# Nanobody variants against a Megasphaera Fic protein

A lone histidine sat in the largely helical binding site on the target, a Fic family protein from Megasphaera. All structures and binding effects described here were computed, not measured.

Target sequence: MMPLEEKITLFHQIWQTLSDFEKNDWREEFRIRFTCDSTSLDGSPLTLLDVKMVLIDGIIPREMRVPDYESVRGHDRAWNFVRGRAKAGIPLTEGLIKDLHRLVVPLAKTAGTYREQAARIRGSQAAFPAGEDIGRLMKDLINRMDRDEISNPLEKAVRLHGEFSKIQPFLSGNGKTARLLTNYTLLERGYPPISIKSSHQEAYFQALEAYVVKGDELPLYQFLKGCMEERLDEFIAMYGKSYRDFFGTSCKEGAP

Starting nanobody (VHH): EVQLVESGGGLVKPGGSLRLSCAASGFRTGIYGRFWFRQAPGKEREFVSAIFWFGETNYADSVKGRFTISRDNAKNSLYLQMNSLRAEDTAVYYCVTKRIGVYFDDQYWGQGTLVTVSS

The predicted pose of the binder on its target:
Amino acid sequence: MMPLEEKITLFHQIWQTLSDFEKNDWREEFRIRFTCDSTSLDGSPLTLLDVKMVLIDGIIPREMRVPDYESVRGHDRAWNFVRGRAKAGIPLTEGLIKDLHRLVVPLAKTAGTYREQAARIRGSQAAFPAGEDIGRLMKDLINRMDRDEISNPLEKAVRLHGEFSKIQPFLSGNGKTARLLTNYTLLERGYPPISIKSSHQEAYFQALEAYVVKGDELPLYQFLKGCMEERLDEFIAMYGKSYRDFFGTSCKEGAP
Amino acid sequence: EVQLVESGGGLVKPGGSLRLSCAASGFRTGIYGRFWFRQAPGKEREFVSAIFWFGETNYADSVKGRFTISRDNAKNSLYLQMNSLRAEDTAVYYCVTKRIGVYFDDQYWGQGTLVTVSS
């Protein structure tokens, strides 16, 4: 079994051999997949095909409800925002997070504003901070992320995701915002982004609960690592022949 | 802004050796791959060697066993040790640095350094 860092390196080596068309095809596939998966985790009924129709074809299916449509579009605009900020090397700030949230919940009166109300997650044993503490907690979180020079990008993304979820700084849209911030952290440091399939929702929620309630980072780390490895393995299977043809037999495939 | 300056090119007889250097500055936040490319007269640019962030290296088949890529991260320097040089190695050699990431297309090329392998 190849270690994650070796899979990431192989991914980048193969990526360098892809045509512009192949790279753009991958980016569009991820865009549609991530939007569908992330909105589904928050209750969207839209299928992958529905999301593709909205984002690529510019078509609103006759049965689609306005909130579902706006959720998909908002998430896509938020994804574009994340990609642009990561490309530009813009640091994580409270302002960035609030701007991102405005895109995620564009119809909400509280878009981009920390909650004042108590938070509760159905089925969770977590107790969440009072609204008056949110500003301080978010500032402390940003400072900790900025000072962490030791964690690799996935470790940082897991910690950001879990700590953000412990705070629940917004009235709604926290799940989508946390998942977008995870990918911001990954992209900034050249790691491939991840999507959490709705079919893995139970495992995801359990891992997140362990983090939020018990402070146990390992289940969420292993879960997100698995999501990343799944996509890396699929990519390598799809494009690895091009890579082998370009360089001949890869030295990594035959050596330790 | 990333700037790359190659050096170490010159005239050498077949079987000889040269060591190319590339001084780099201006890296931004992120991960960068470091590359050597070459372009022989009348031909397209071709890949020679790469070193990725975690130290993994690649070589074109035509140079494996003869060329060695290395780096000094403290100096932001990239090197290419070229041994057992052949006439077909004659080319302008380019230091190339590419920002790593699926949404990054930043790539930077040096001006090139000429290597001539001739009797």

Numbering ran sequentially along each chain, without an antibody scheme. Each step was compared with the template, the best design up to that point.

## Step 1: F52Y+D106T

Binder F52 in CDR2 rested against target H12, Q13 and Q16, while D106 in CDR3 grazed target K87. The predicted effect of replacing both was to reduce binding. Y52 only brushed target Q13, and T106 made no steady contact. The added hydroxyl may have fitted poorly against the helix, though neither replacement was tested alone.

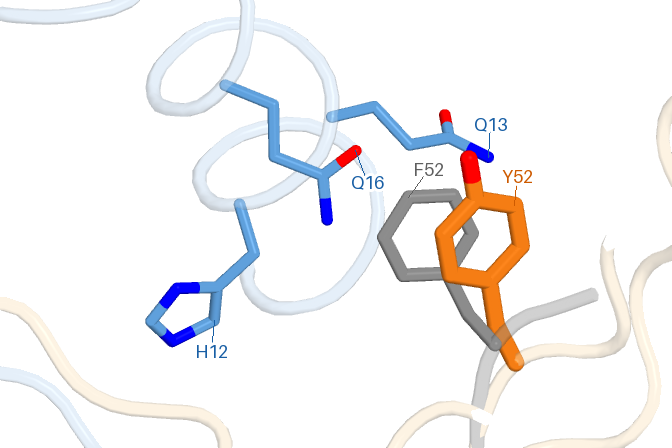
F52Y near target H12, Q13 and Q16, with the old side chain gray, the new one orange and target residues blue. These views use one predicted model apiece and draw its polar contacts as dashes; the text counts only contacts that most of the models share.

## Step 2: F54V+R99V

Binder F54 in CDR2 touched target E5, and R99 in CDR3 hydrogen-bonded to the backbone of target A86 and K87. Modelled engagement waned sharply. No reliable pose emerged, but valine could plausibly supply neither the ring's surface nor arginine's hydrogen bonds.

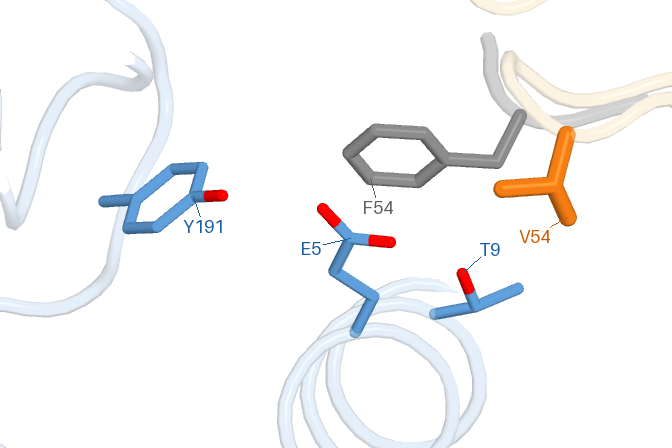
F54V, laid onto the earlier design's pose, near target E5, T9 and Y191.

## Step 3: G101Y

Binder G101 in CDR3 lightly touched target W15 and G190. With G101Y, the target was expected to be held far more weakly. The variant could not be placed confidently. There was probably no room for a ring, or the loop needed glycine's flexibility.

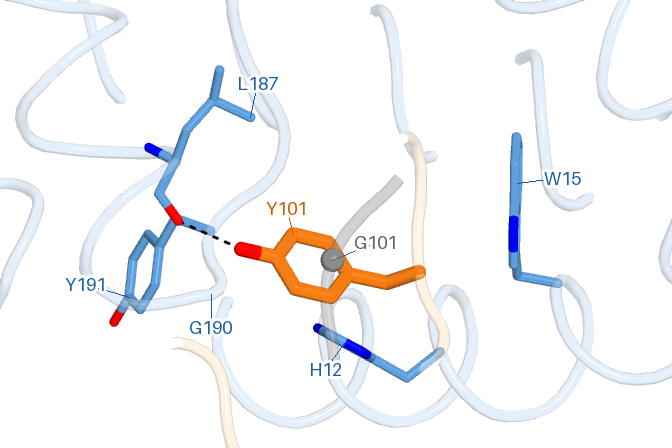
G101Y among target H12, W15, L187, G190 and Y191.

## Step 4: W53Y+E56I

In the binder's CDR2, W53 had no stable partner and E56 lay against target T9. The pair merited a look because it greatly improved predicted binding, and it became the template. Y53 also lacked steady contact, while I56 packed against target T9 and S250. Removing a charge from a packed position may have helped, but the replacements were not separated.

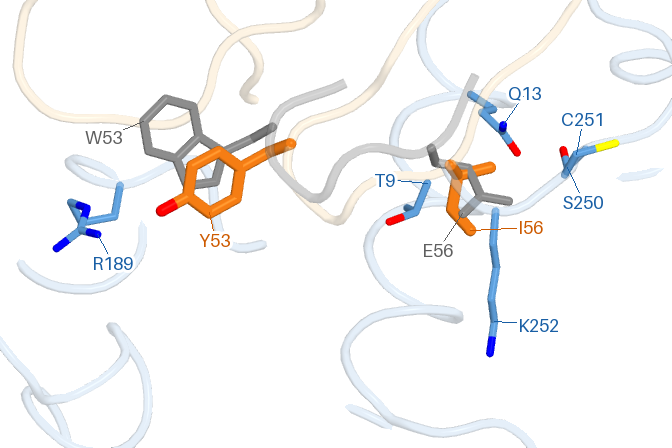
W53Y+E56I near target T9, Q13, R189 and S250.

## Step 5: I31Q+F104G

Binder I31 in CDR1 sat on target R189 and G190, and F104 in CDR3 covered target A86 and K87. The binder bearing both replacements fell far below the template in the predictions. No dependable pose was available to explain this, although lost nonpolar packing was a likely cause.

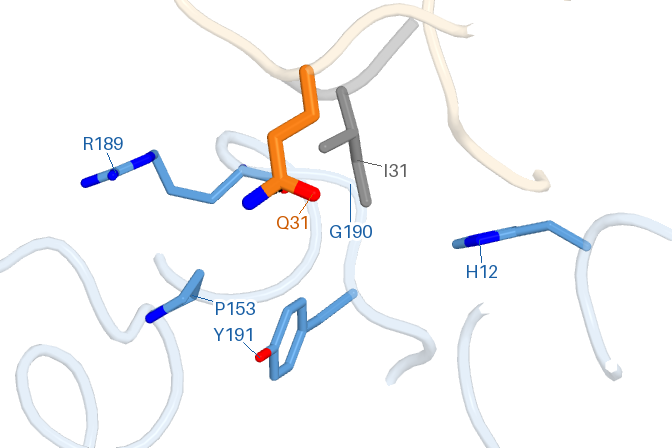
I31Q near target H12, R189, G190 and Y191.

## Step 6: R28G+F35M

In the binder's CDR1, R28 skimmed target K87 and A88, and F35 leaned on target F247. What the pair did to computed binding was reduce it greatly. Neither new residue held a contact, and binder framework residue F47 lost target F246 and F247. This suggested that an aromatic cluster had come apart, though R28G may have contributed.

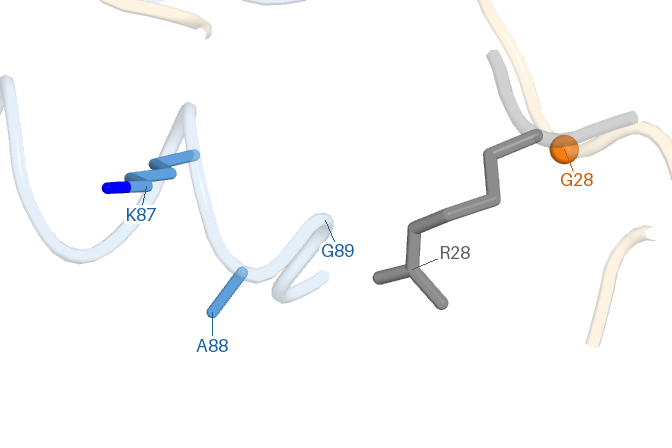
R28G beside target K87, A88 and G89.

## Step 7: T29E

Binder T29 in CDR1 nestled against target E188 and R189. Predicted engagement dropped steeply with T29E. The new carboxylate lay close to that of target E188, making charge repulsion the likely reason.

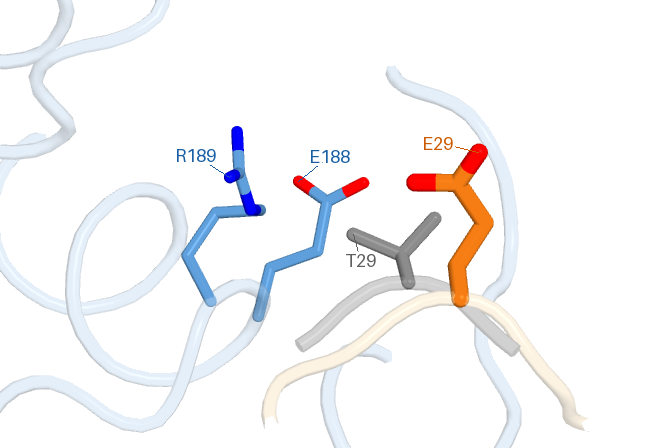
T29E beside target E188 and R189.

## Step 8: F52V

Binder F52 now spanned target T9, H12, Q13 and F247. Had F52V been adopted, the modelled hold on the target would have been much weaker. V52 kept only target T9, and the binder shifted. Valine was apparently too small to bridge the helix and target F247.

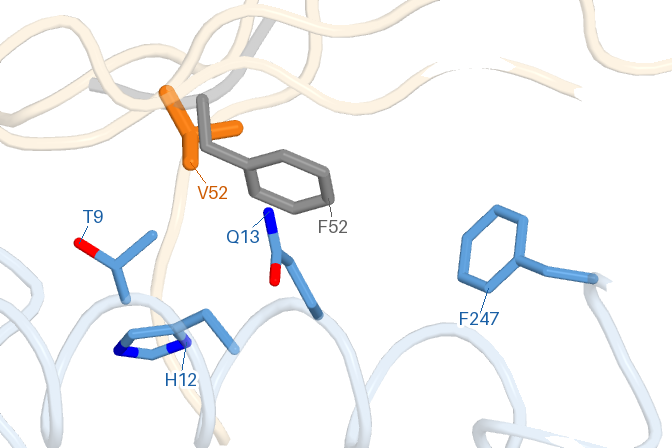
F52V among target T9, H12, Q13 and F247.

## Step 9: R99L+I100D

Binder R99 bonded to the backbone of target A86 and K87, and its neighbour I100 rested on target H12. The pair was notable for severely impairing predicted binding. Both positions lost their contacts, and the pose moved. Leucine's side chain could not donate hydrogen bonds, and aspartate probably suited the packing site poorly.

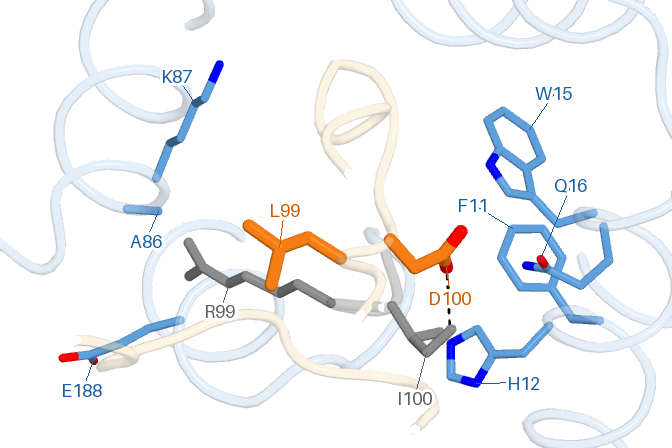
R99L+I100D near target H12, W15, A86 and K87.

## Step 10: F54N

Binder F54 lay across target E5, I8 and Y191. The binder bearing F54N was computed to underperform the template. N54 formed a hydrogen bond to target T9, which apparently did not repay the loss of the ring's packing.

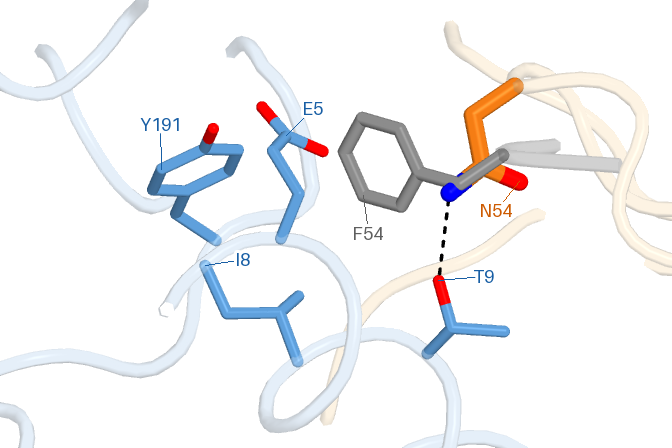
F54N among target E5, I8, T9 and Y191.

## Step 11: Y103Q

Binder Y103 in CDR3 fitted among target R27, W79, R83 and L187. The replacement's predicted effect was a large reduction in binding. In a shifted pose, Q103 touched target K87 and L187 and bonded to the latter's backbone. Glutamine probably lacked the broad face needed against the target's tryptophan and arginines.

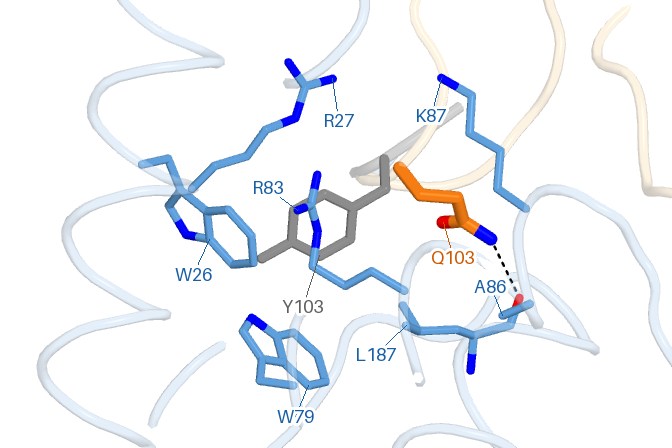
Y103Q among target R27, W79, R83, K87 and L187.

## Step 12: K98D

Binder K98 in CDR3 made only glancing contact with target Q16. Computed engagement waned greatly with K98D. D98 still grazed that residue, so its own contacts did not explain the result. Elsewhere, binder I31 lost target G190 and binder F47 lost target F246, perhaps an indirect effect of the charge reversal.

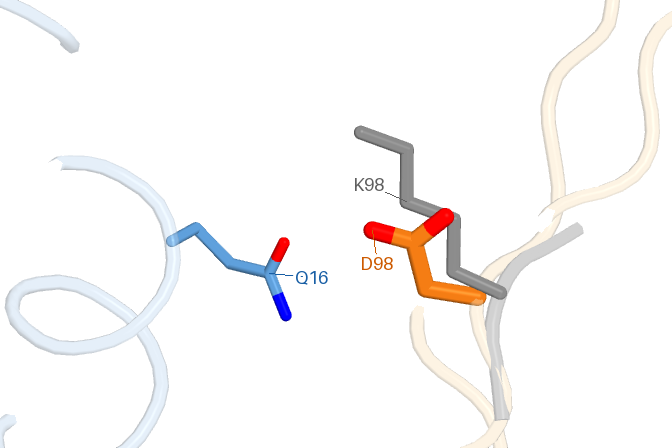
K98D beside target Q16.

## Step 13: I31K+F54N

Binder I31 contacted target R189 and G190, and binder F54 covered target E5, I8 and Y191. With both replaced, the target was expected to be held more weakly. K31 merely brushed target R189 and Y191, while N54 again bonded to target T9. F54N alone had already been unfavorable, leaving lysine's share unclear.

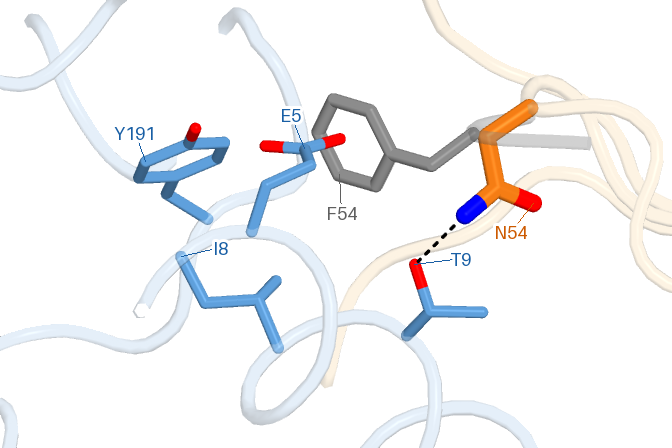
F54N near target E5, I8, T9 and Y191.

## Step 14: G30R+Y103N

Binder G30 in CDR1 skirted target E188 and R189, while binder Y103 pressed on target R27, W79, R83 and L187. The pair drew attention because it greatly impaired modelled binding. The pose changed, R30 found no steady partner, and N103 kept only target R83 and L187, bonding to the former's backbone. An amide again seemed a poor substitute for the ring, though G30R was not isolated.

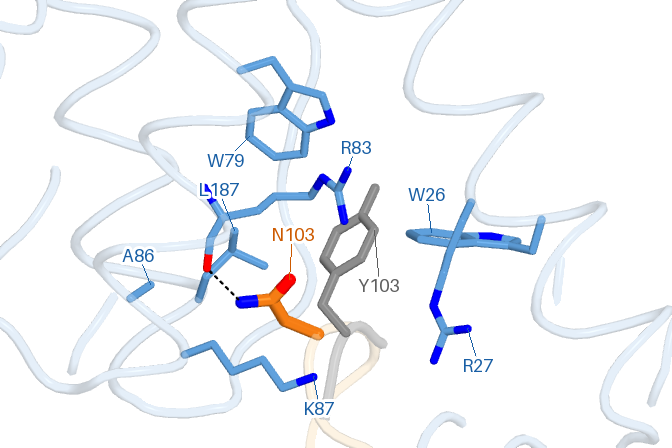
Y103N among target R27, W79, R83 and L187.

## Step 15: R28T+F54N

Binder R28 grazed target K87 and A88, and binder F54 rested on target E5, I8 and Y191. The binder carrying this pair trailed the template in the predictions. The pose shifted, T28 had no lasting contact, and N54 bonded to target T9. The missing ring may have been enough to explain the decline.

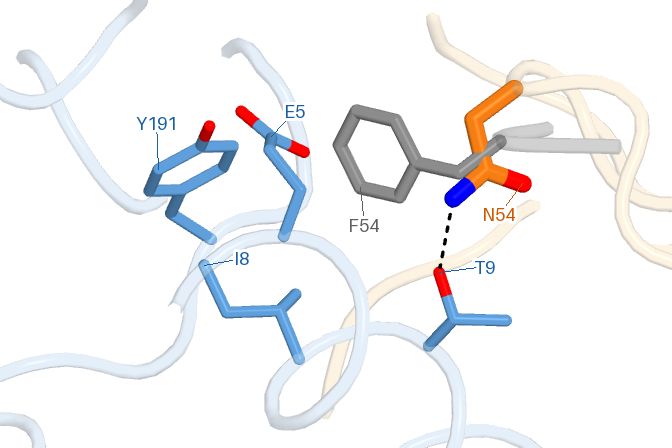
F54N with target E5, I8, T9 and Y191.

## Step 16: T57K+Y59N

In the binder's CDR2, T57 bonded to the backbone of target C251 and touched target E253, while Y59 brushed target F247. What the pair did to predicted binding was improve it, and it became the template. K57 kept the backbone-to-backbone bond and the contact with target E253, while N59 lightly touched target F247, G248 and T249. Attraction between lysine and glutamate was plausible, but no salt bridge appeared and neither replacement was tested alone.

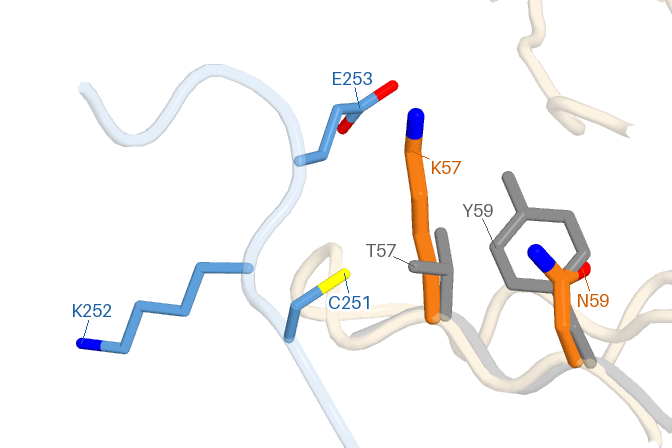
T57K+Y59N near target C251, K252 and E253.

## Step 17: F52W

Binder F52 lay against target T9, H12, Q13 and F247. Modelled engagement intensified with F52W, and the replacement was kept. W52 retained those partners and also reached target Q16. The larger indole probably covered more of the helix without presenting tyrosine's hydroxyl.

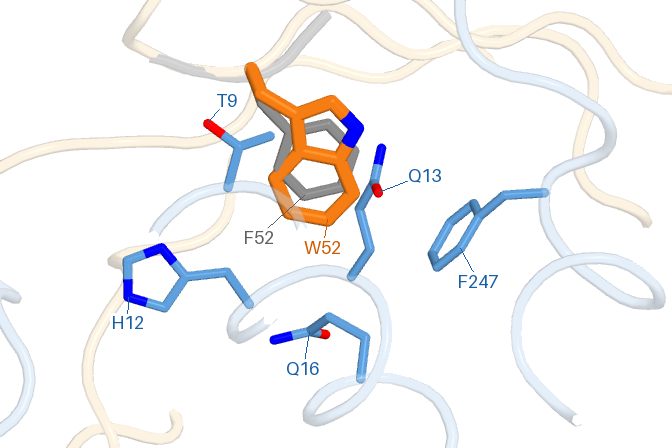
F52W among target T9, H12, Q13, Q16 and F247.

## The resulting design and the target's preferences

The best design carried F52W+W53Y+E56I+T57K+Y59N. It was predicted to bind far better than the start, with a confidently modelled interface.

Final sequence: EVQLVESGGGLVKPGGSLRLSCAASGFRTGIYGRFWFRQAPGKEREFVSAIWYFGIKNNADSVKGRFTISRDNAKNSLYLQMNSLRAEDTAVYYCVTKRIGVYFDDQYWGQGTLVTVSS

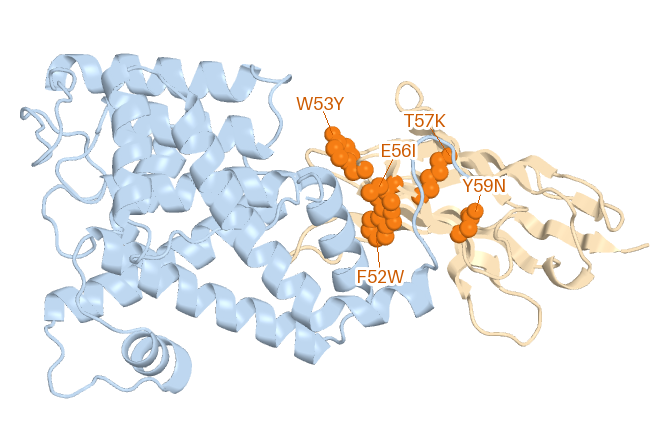
The final complex, with the target pale blue, the binder pale orange and side chains that differ from the start as orange spheres.

In the binder's CDR2, the predictions favored broad nonpolar surfaces: tryptophan at 52 against target H12 and F247, and phenylalanine at 54 against target I8 and Y191. Isoleucine at 56 near target T9 and lysine at 57 beside target C251 were favored too, each as part of a pair.

In CDR3, they favored keeping arginine at 99 to bond with the target backbone, glycine at 101, and an aromatic ring at 103 against target W79 and R83. Binder I31, I100, V102 and F104 supplied further nonpolar packing, as did framework F37 and F47 on target F246, although none was tested alone.

The predictions disfavored acidic residues at binder positions 29 and 98, bulk at 101, and valine or probably tyrosine at 52. They also disfavored trading the rings at 54 and 103 for smaller polar side chains, even when a new hydrogen bond formed.